Target, an extradiol ring-cleavage dioxygenase class III enzyme subunit B domain-containing protein from leotiomyceta: MPVAPVIALSHGGGPLPILGDKNHESIVYSLKNRVPKILGLGTPSAPRAIVLVTAHWSTAVPTVSSAARHDLYYDYSGFPSESYALKYPAPGDPPIAREIKALLDADGLRARLDPNRGWDHGVFIPMLLVNPAADVPIVQVSVLADDRWSALRAWRTLPHANQMHPPRAGEHFMPLLVCAGAAGDGEKAGVYKDVYSGVDILTYYWGAPQVD

Starting design, a 73-residue minibinder: MKKKKIVLIIIYDDVYIIYDDDGNKKKYEQKIEIFIRITKINGKKILHIYIRIYKKIDGIIIIKYLYLKLPLS

Backbone model:
Amino acid sequence: MPVAPVIALSHGGGPLPILGDKNHESIVYSLKNRVPKILGLGTPSAPRAIVLVTAHWSTAVPTVSSAARHDLYYDYSGFPSESYALKYPAPGDPPIAREIKALLDADGLRARLDPNRGWDHGVFIPMLLVNPAADVPIVQVSVLADDRWSALRAWRTLPHANQMHPPRAGEHFMPLLVCAGAAGDGEKAGVYKDVYSGVDILTYYWGAPQVD
Amino acid sequence: MKKKKIVLIIIYDDVYIIYDDDGNKKKYEQKIEIFIRITKINGKKILHIYIRIYKKIDGIIIIKYLYLKLPLS
């Protein structure tokens, strides 16, 4: 059974990928050329919608962007003025948001809908490069703070299907960026590498053929 | 178009180079653990996603979690 594409990726720092920063050239290439292929964008397999999770939206209970349209939340500071004029007018998808909430509520999680919060830069910066047409609906879901949700450790008792070990860092001064993930029973993750200021950044994905 | 998929994108926190007071690069860590399971409820496939985000900067550790269910169609 093919799993719907899942990808865990980095956009680098703040709006820098959009601003022509030299250290982001490898990341920008991947966002423009690898990620669209992984997601099937521009093909008959193009996604109906993108569910998007960023580390930049943390809430007490699971919360889902639920309007048909969301403004942008420029959650960075200290960048040139054009960074605060960026637009990404992709639609939301209220029916998908309501379905996600209903599924979570069935497990007792008391999820919330949020029709008002703008999408943070973790949504619009990579998406400006991945899908500049802005023609695929997006639904953002929040992450939960660790001091409240240690009870989610129960997910560690789920059947052991796929474990990934972090790759080893070989450099003294590099930020270690490690992704561990699992997709479907026995499915192998694809991976590609970018270089950012001399540091390797690995991107893992599932449910799609390996890209170069 | 009969069938289209919902896809999931998970975005890491920002990645940048941090310098100490002496101008040396500091190390930091960011890890994401994802566990995916598919179940079948009333003939419909449901994707279950468990995410743990670990970040360590300058000795401070932040861990965030997500449990998400998505319909597959």
């Amino acid at each position: 059974m093919p799993v719907a594409p899942v990808i865990a990726l980095s956009h680098g720092g703040g709006p820098l990928p959009i601003l022509g920063d030299k250290n982001h050239e490898s990341i920008v290439y991947s966002l423009k050329n690898r990620v669209p292929k992984i997601l099937g964008l521009g093909t008959p397999s193009a996604p109906r919608a993108i569910v998007l999770v960023t580390a930049h939206w943390s809430t007490a209970v699971p919360t889902v962007s639920s309007a048909a349209r969301h403004d942008l939340y420029y959650d960075y500071s200290g960048f040139p003025s054009e960074s605060y004029a960026l637009k990404y007018p992709a639609p939301g998808d209220p029916p998908i948001a309501r379905e996600i909430k209903a599924l979570l509520d069935a497990d007792g999680l008391r999820a919330r809908l949020d029709p008002n919060r703008g999408w943070d830069h973790g949504v619009f910066i990579p998406m400006l490069l991945v899908n500049p047409a802005a023609d695929v609906p997006i639904v953002q879901v929040s992450v939960l703070a660790d001091d409240r949700w240690s009870a989610l450790r129960a997910w560690r008792t789920l059947p052991h299907a796929n474990q990934m070990h972090p790759p080893r860092a070989g450099e003294h001064f590099m930020p270690l960026l490690v992704c561990a993930g699992a997709a479907g029973d026995g499915e192998k993750a694809g991976v590609y590498k970018d270089v950012y200021s001399g540091v390797d950044i690995l991107t893992y994905y599932w449910g799609a053929p390996q890209v170069d | 178009m009969k069938k289209k998929k919902i896809v999931l994108i998970i975005i890491y926190d920002d990645v940048y180079i941090i310098y100490d007071d002496d101008g040396n690069k500091k190390k930091y860590e960011q890890k994401i653990e994802i566990f995916i399971r598919i179940t079948k409820i009333n003939g419909k496939k449901i994707l279950h996603i468990y995410i743990r985000i670990y970040k360590k900067i300058d000795g401070i550790i932040i861990i965030k979690y997500l449990y998400l269910k998505l319909p597959l169609s």

The site is largely hydrophobic. The binder's first strand pairs with target strands around Ile7 and Val51, and the following loop reaches target His11, His56 and His121. The other binder strands meet target Trp155, Leu144 and the helix carrying Leu103 and Asp107. All structures and binding outcomes here are computed, not measured. Changes always name binder residues, and each trial is compared with the parent sequence, the best design up to that point.

Trial 1 is p.Ile63Phe/p.Lys69Ser. Ile63 grazes target Leu144 and Ala145, while Lys69 lies against target Leu103 and Leu104 and forms a salt bridge with Asp107. Compared with the parent sequence, the pair is predicted to reduce affinity. Phe63 stays peripheral. Ser69 still touches Leu103 and hydrogen-bonds to Asp107, but a short, neutral side chain cannot supply lysine's charge or reach, which may account for the decline.

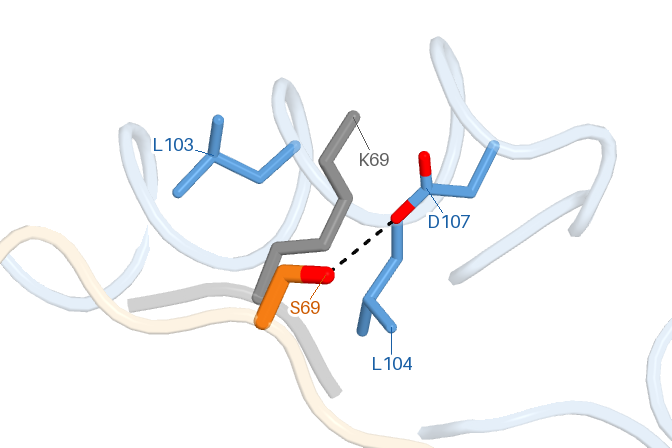
The p.Lys69Ser change beside target Leu103, Leu104 and Asp107, with the old side chain gray, the new one orange and target residues blue. In every panel, a dashed line is a polar contact in that particular model; the description keeps to bonds found in a majority of the models.

Trial 2 is p.Ile6Val/p.Val15Phe/p.Ile36Tyr/p.Lys69Phe. On the target, Ile6 touches Val51 and Ile96, Val15 meets Gly12 and Tyr196, Ile36 meets Val6 and Ala182, and Lys69 pairs with Asp107. Introducing these changes lowers predicted affinity sharply. No reliable pose emerges, so the new contacts are unknown. Crowding by the aromatic rings and removal of the lysine's charge are both plausible causes.

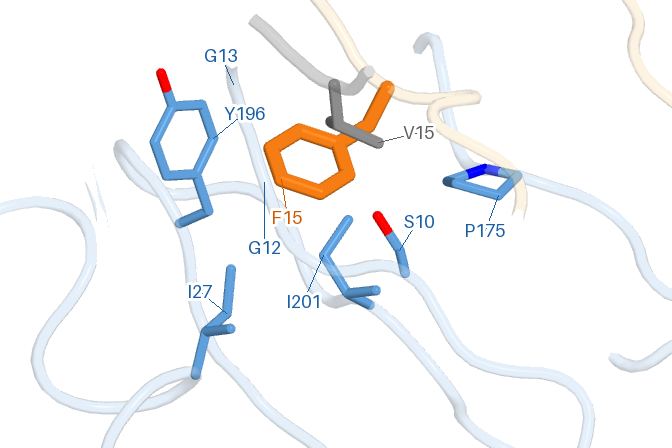
The p.Val15Phe change near target Gly12, Pro175 and Tyr196.

For trial 3, consider p.Tyr16Arg/p.Lys31Ala/p.Ile46Val/p.Lys64Gly. Tyr16 skims target Pro175 and Tyr196, Lys31 has no regular partner, Ile46 grazes target Leu103, and Lys64 rests against target Ser58 and Val143. The set tends to worsen modelled binding. Val46 settles against Leu103, but Arg16 and Ala31 find no partner and Gly64 only brushes Val143 and Leu144. Glycine removes packing surface and makes a strand more flexible, so it is a likely contributor.

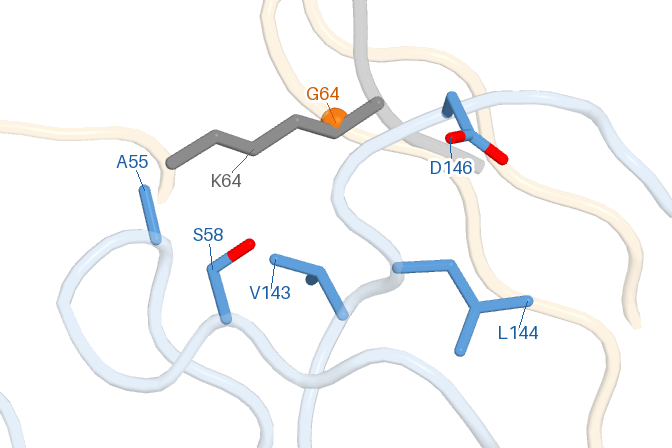
The p.Lys64Gly change near target Ser58, Val143 and Leu144.

Trial 4 is p.Tyr28Trp/p.Arg37Lys, at residues that lightly touch target Pro175 and Leu158, respectively. The expectation is that binding stays about the same, and the parent sequence is kept. Trp28 makes fuller contact with Pro175, while Lys37 grazes target Ala183. Both changes preserve the character of a marginal side chain, which probably explains the tolerance.

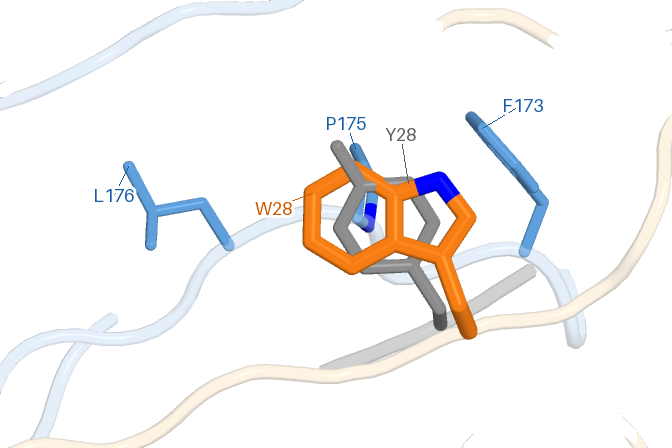
The p.Tyr28Trp change near target Phe173, Pro175 and Leu176.

Trial 5 is p.Arg52Lys/p.Lys69Ala. Arg52 lies against target Trp155, and Lys69 bridges to target Asp107. With these changes, the binder is predicted to hold the target less firmly. Lys52 leaves Trp155, perhaps because it lacks arginine's flat guanidinium group, and Ala69 keeps only target Leu103. The result again suggests a role for the salt bridge, although Lys69 is not changed alone.

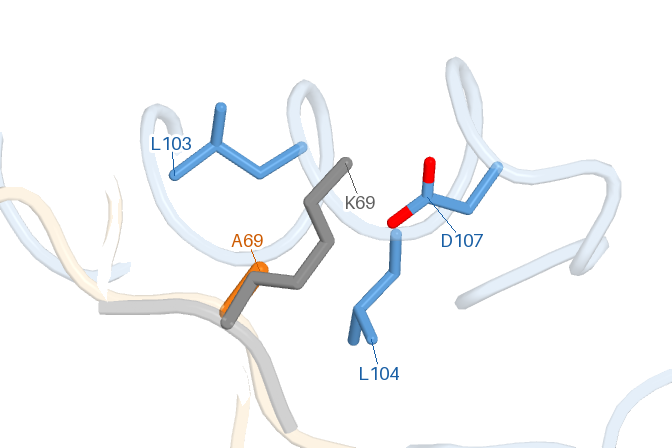
The p.Lys69Ala change near target Leu103, Leu104 and Asp107.

Trial 6 is p.Val7Ala/p.Lys25Glu/p.Ile63Glu/p.Tyr65Pro. Val7 sits among target Pro5, Leu39, Pro47 and Ile50. Lys25 grazes target Phe173 and Ser197, Ile63 grazes target Leu144 and Ala145, and Tyr65 meets target Leu144 and Leu152. Against the parent sequence, the set is predicted to reduce affinity. Ala7 keeps its backbone pairing but loses Leu39 and Ile50. Glu25 disengages, and Glu63 approaches the like-charged target Asp147. Pro65 adds contacts, but an underfilled pocket and charge repulsion may outweigh them.

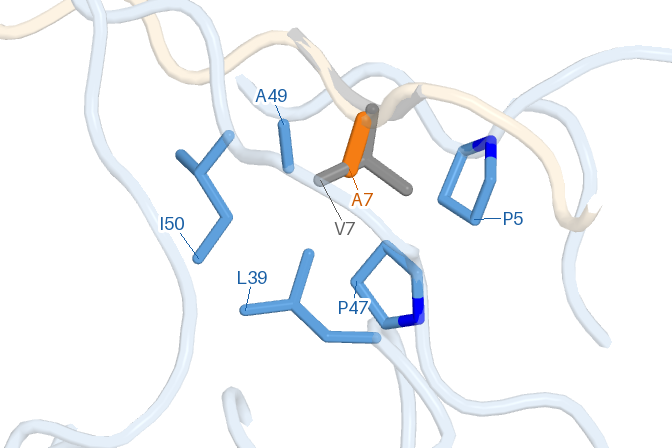
The p.Val7Ala change among target Pro5, Leu39, Pro47 and Ile50.

Trial 7 is p.Lys25Asp/p.Lys27Glu. Lys25 skims target Phe173 and Ser197, while Lys27 lies against Phe173 and hydrogen-bonds to the backbone of target His172. Introducing the pair lowers computed affinity. Asp25 touches His172, but Glu27 has no lasting contact. This target loop may suit lysine, whose long chain can cover a ring while its amine donates a hydrogen bond, which a carboxylate cannot do.

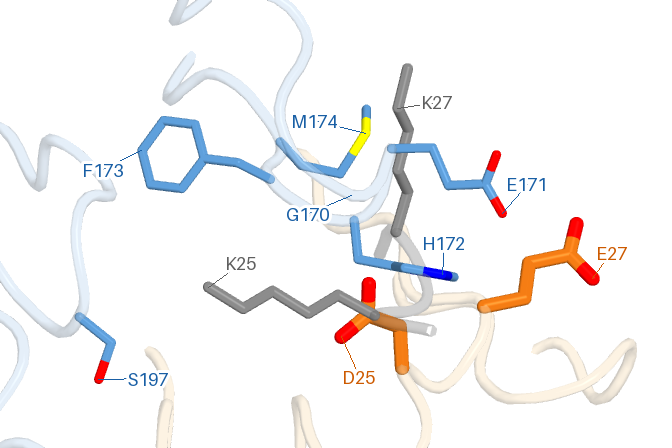
The p.Lys25Asp/p.Lys27Glu changes near target His172, Phe173 and Ser197.

For trial 8, consider p.Met1Ile/p.Ile17Met. Met1 has no consistent target contact, whereas Ile17 rests against target Pro175 and Ser197. The pair tends to worsen predicted binding. Neither new residue engages the target, and nearby binder Asp14 and Val15 lose hydrogen bonds to target Gly14 and Tyr196. Branched isoleucine may steady this binder loop better than flexible methionine.

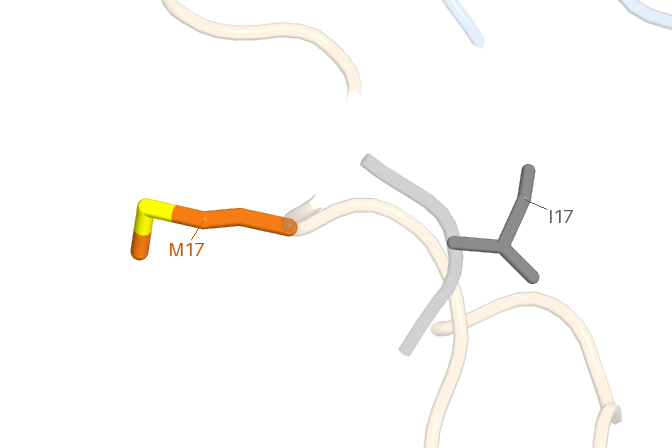
The p.Ile17Met change, with the old binder laid onto the new pose and no target residue close enough to draw.

Trial 9 is p.Ile10Phe/p.Ile11Val/p.Ile34Val/p.Tyr67Asp. Ile10 touches target Ala8, and Ile11 sits among target Leu9, Leu52, Thr54 and Gly122. Ile34 meets target Trp206, while Tyr67 touches target Leu109 and hydrogen-bonds to Asp107. The prediction is that binding strengthens, and this design becomes the parent sequence.

Phe10 now spans target Ala8 and Val53, and Val11 exchanges Leu52 for target His11 and Pro126. Val34 keeps Trp206 and adds backbone hydrogen bonds to target Cys179 and Gly181. Asp67 hydrogen-bonds to target Trp155. Better-matched side-chain sizes may let the strands seat more closely, though no single change can be credited.

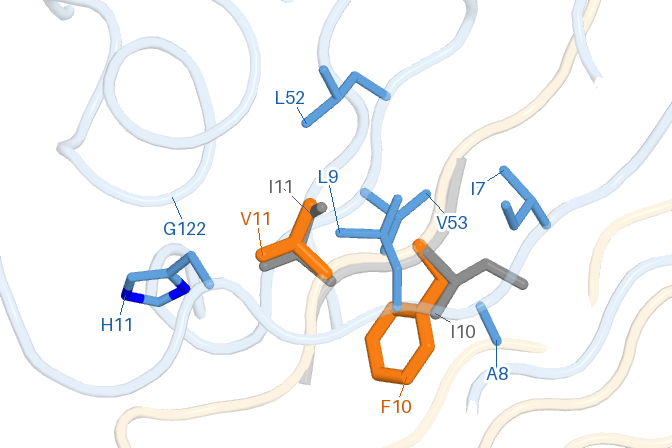
The p.Ile10Phe/p.Ile11Val changes near target Ala8, Leu9, His11, Val53 and Gly122.

Trial 10 is p.Ile9Phe/p.Val11Phe/p.Tyr12Asp/p.Leu70Ile. On the target, Ile9 meets Ile7, Leu9, Leu39 and Ile50, and Val11 sits by Thr54, Gly122 and Pro126. Tyr12 covers target Ala8 through Ser10, Leu176 and Val178, and Leu70 touches target Val3. With these changes, the modelled binder holds the target much less firmly. Phe9 reaches further hydrophobic residues and Ile70 moves to target Val51, but Phe11 loses a backbone bond to target Ala55 and Asp12 keeps only Leu176. Crowding and a charge in hydrophobic surroundings are the likely costs.

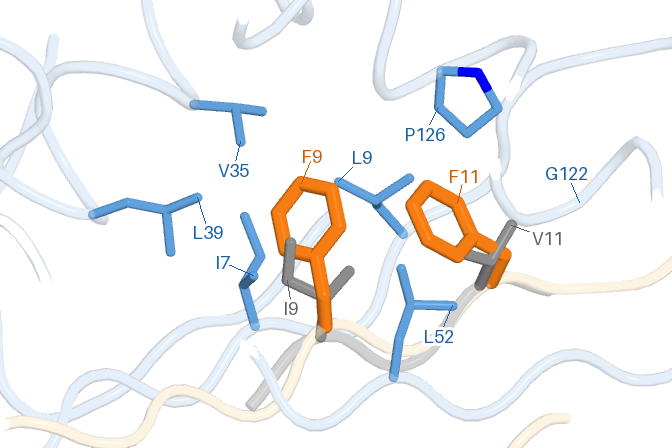
The p.Ile9Phe/p.Val11Phe changes near target Leu9, Leu39, Leu52 and Pro126.

Trial 11 is p.Tyr50Phe/p.Asp67Tyr. Both old residues meet target Trp155, Tyr50 through packing and Asp67 through a hydrogen bond. Relative to the parent sequence, the pair is predicted to reduce affinity greatly. Phe50 adds target Leu152, and the restored Tyr67 touches target Asp107, Leu109 and Trp155. These contacts do not explain so large a drop, and the cause could be either the missing hydroxyl at 50 or the returning ring at 67.

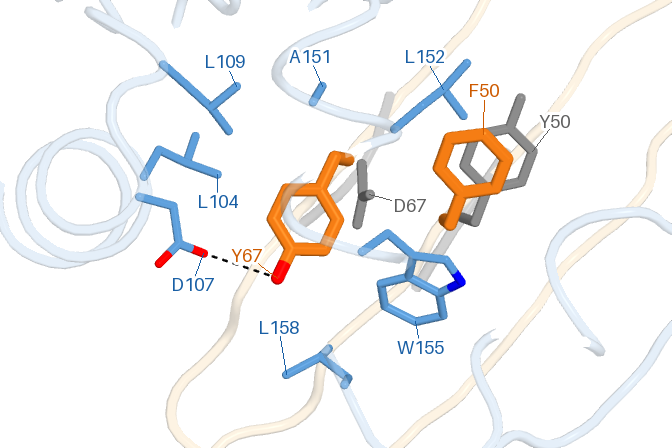
The p.Tyr50Phe/p.Asp67Tyr changes near target Asp107, Leu109, Leu152 and Trp155.

Trial 12 is p.Lys5Tyr/p.Tyr28Glu/p.Glu29Ile/p.Gln30Glu. Lys5 pairs through its backbone with target Arg48, Tyr28 rests against target Pro175, and Glu29 skims target Met174 and Pro175. Gln30 touches target Leu176 and makes backbone bonds to Pro175 and Leu177. Introducing the set lowers predicted affinity steeply. The pose shifts, and although Tyr5 gains packing around target Pro5, Glu28 and Ile29 disengage and Glu30 loses the strand pairing. The new acids probably fit this nonpolar stretch poorly.

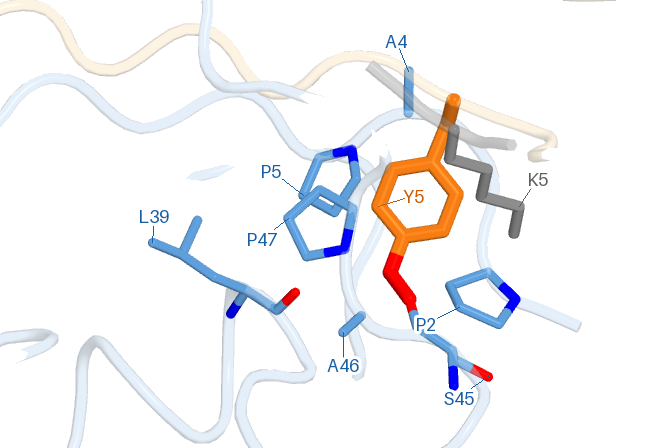
The p.Lys5Tyr change near target Ala4, Pro5, Ser45 and Pro47.

For trial 13, consider p.Ile32Trp/p.Val34Tyr. Ile32 touches target Val178 and Val34 touches target Trp206, while their backbones pair with target Leu177, Cys179 and Gly181. The changes tend to worsen computed binding severely. The backbone of Trp32 now bonds to target Leu176 and that of Tyr34 to Val178, with the rings meeting target Ala55 and Ala8, respectively. The large side chains appear to push the strand out of register.

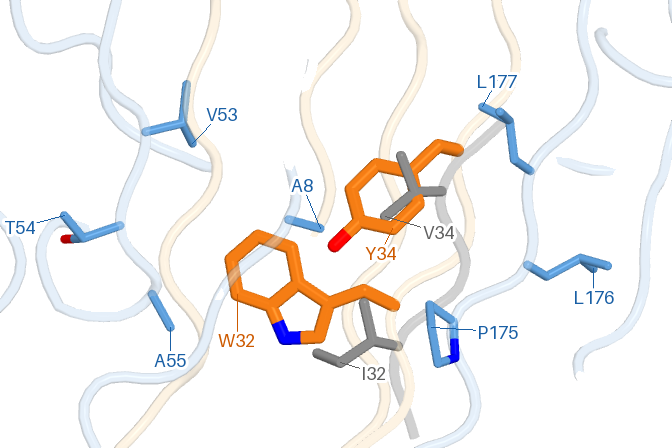
The p.Ile32Trp/p.Val34Tyr changes near target Ala8, Ala55, Leu176 and Leu177.

Trial 14 is p.Lys5Arg/p.Phe10Gly/p.Tyr50Phe/p.Lys64Pro. On the target, Lys5 pairs with Arg48, Phe10 covers Ala8 and Val53, Tyr50 touches Trp155, and Lys64 meets Ala55, Ser58 and Val143. The expectation is that binding weakens drastically. The complex cannot be placed with confidence, so any reason is tentative. Glycine would empty the space Phe10 fills, and proline lacks the backbone NH used in strand pairing. Phe50 is also shared with trial 11.

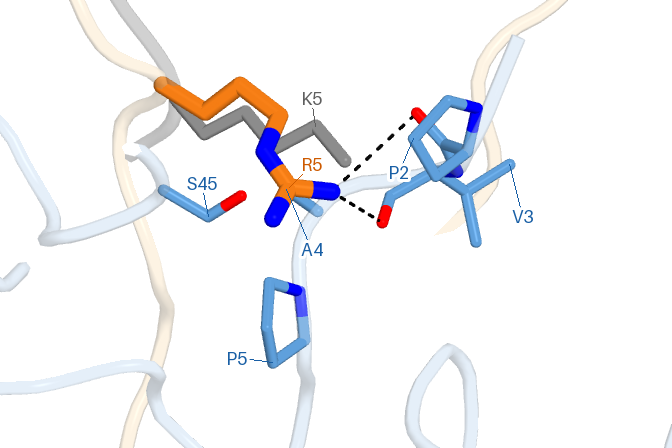
The p.Lys5Arg change near target Pro2, Ala4, Pro5 and Ser45.

Trial 15 is p.Lys31Arg/p.Leu66Val. Lys31 lies against target Leu177, and Leu66 touches target Val53 and Val143. With this pair, the binder is predicted to hold the target more firmly, and the design becomes the parent sequence. Arg31 only brushes target Pro166 and Leu177, and Val66 keeps just Val143, so local contacts do not explain the gain. Elsewhere, binder Asp14 regains a hydrogen bond to target His56, and binder Glu33 a salt bridge to target Arg156. Valine's preference for strands may help the binder settle.

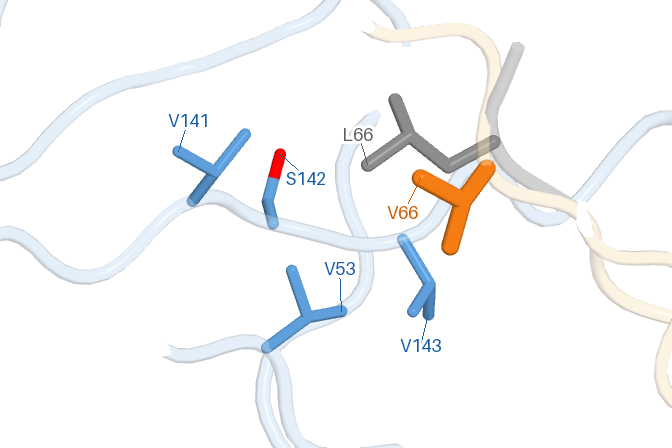
The p.Leu66Val change near target Val53, Val141 and Val143.

Trial 16 is p.Asp14Gln/p.Leu47Lys. Asp14 hydrogen-bonds to target His11, His56 and His121, while Leu47 grazes target Val6. Compared with the parent sequence, the pair is predicted to reduce affinity heavily. No dependable pose results. Longer, neutral glutamine may not fit the histidine cluster, and Lys47 may bring a charge into a hydrophobic region.

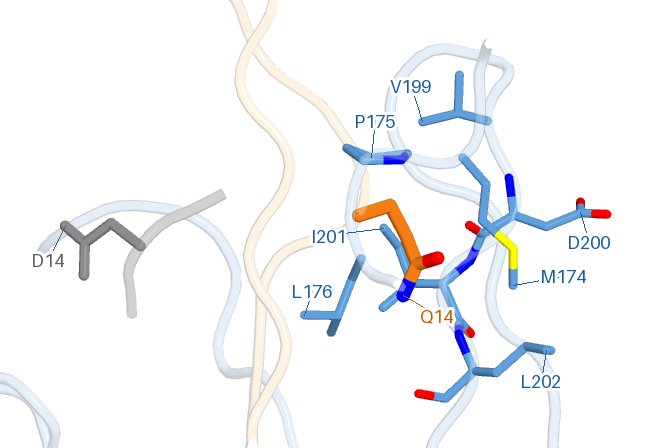
The p.Asp14Gln change, with the variant laid onto the earlier design's pose, near target Pro175, Leu176 and Ile201.

The best design comes from trial 15 and carries p.Ile10Phe/p.Ile11Val/p.Lys31Arg/p.Ile34Val/p.Leu66Val/p.Tyr67Asp. Its interface is confidently modelled, and its predicted binding is far better than that of the starting design.

Final sequence: MKKKKIVLIFVYDDVYIIYDDDGNKKKYEQRIEVFIRITKINGKKILHIYIRIYKKIDGIIIIKYVDLKLPLS

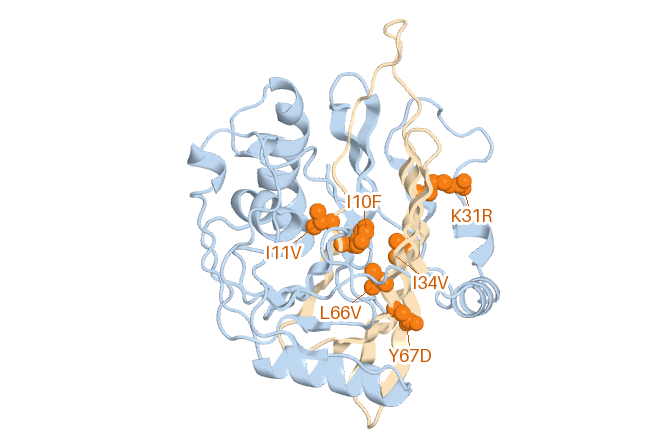
The whole final complex, with the target pale blue, the binder pale orange and side chains that differ from the start as orange spheres.

The predictions favor a binder that pairs its strands with the target's and fills the spaces between them with hydrophobic side chains of suitable size. That means branched aliphatic residues at binder positions 7, 9, 11, 32, 34 and 66, aromatic rings at 10, 12 and 28, and tyrosine at 50 beside target Trp155. The favored polar residues are Asp14 among the target histidines, Glu33 opposite target Arg156 and Lys69 opposite target Asp107. Aspartate at 67 accompanies both improvements, though it has no steady contact in the final model.

The predictions disfavor large rings at binder positions 9, 11, 32 and 34, glycine at 10, glycine or proline at 64, and acids at 12, 25, 27, 28, 30 and 63. Because every trial combines changes, these preferences are inferred from sets. Across them, preserving strand register appears to matter more than adding side-chain contacts.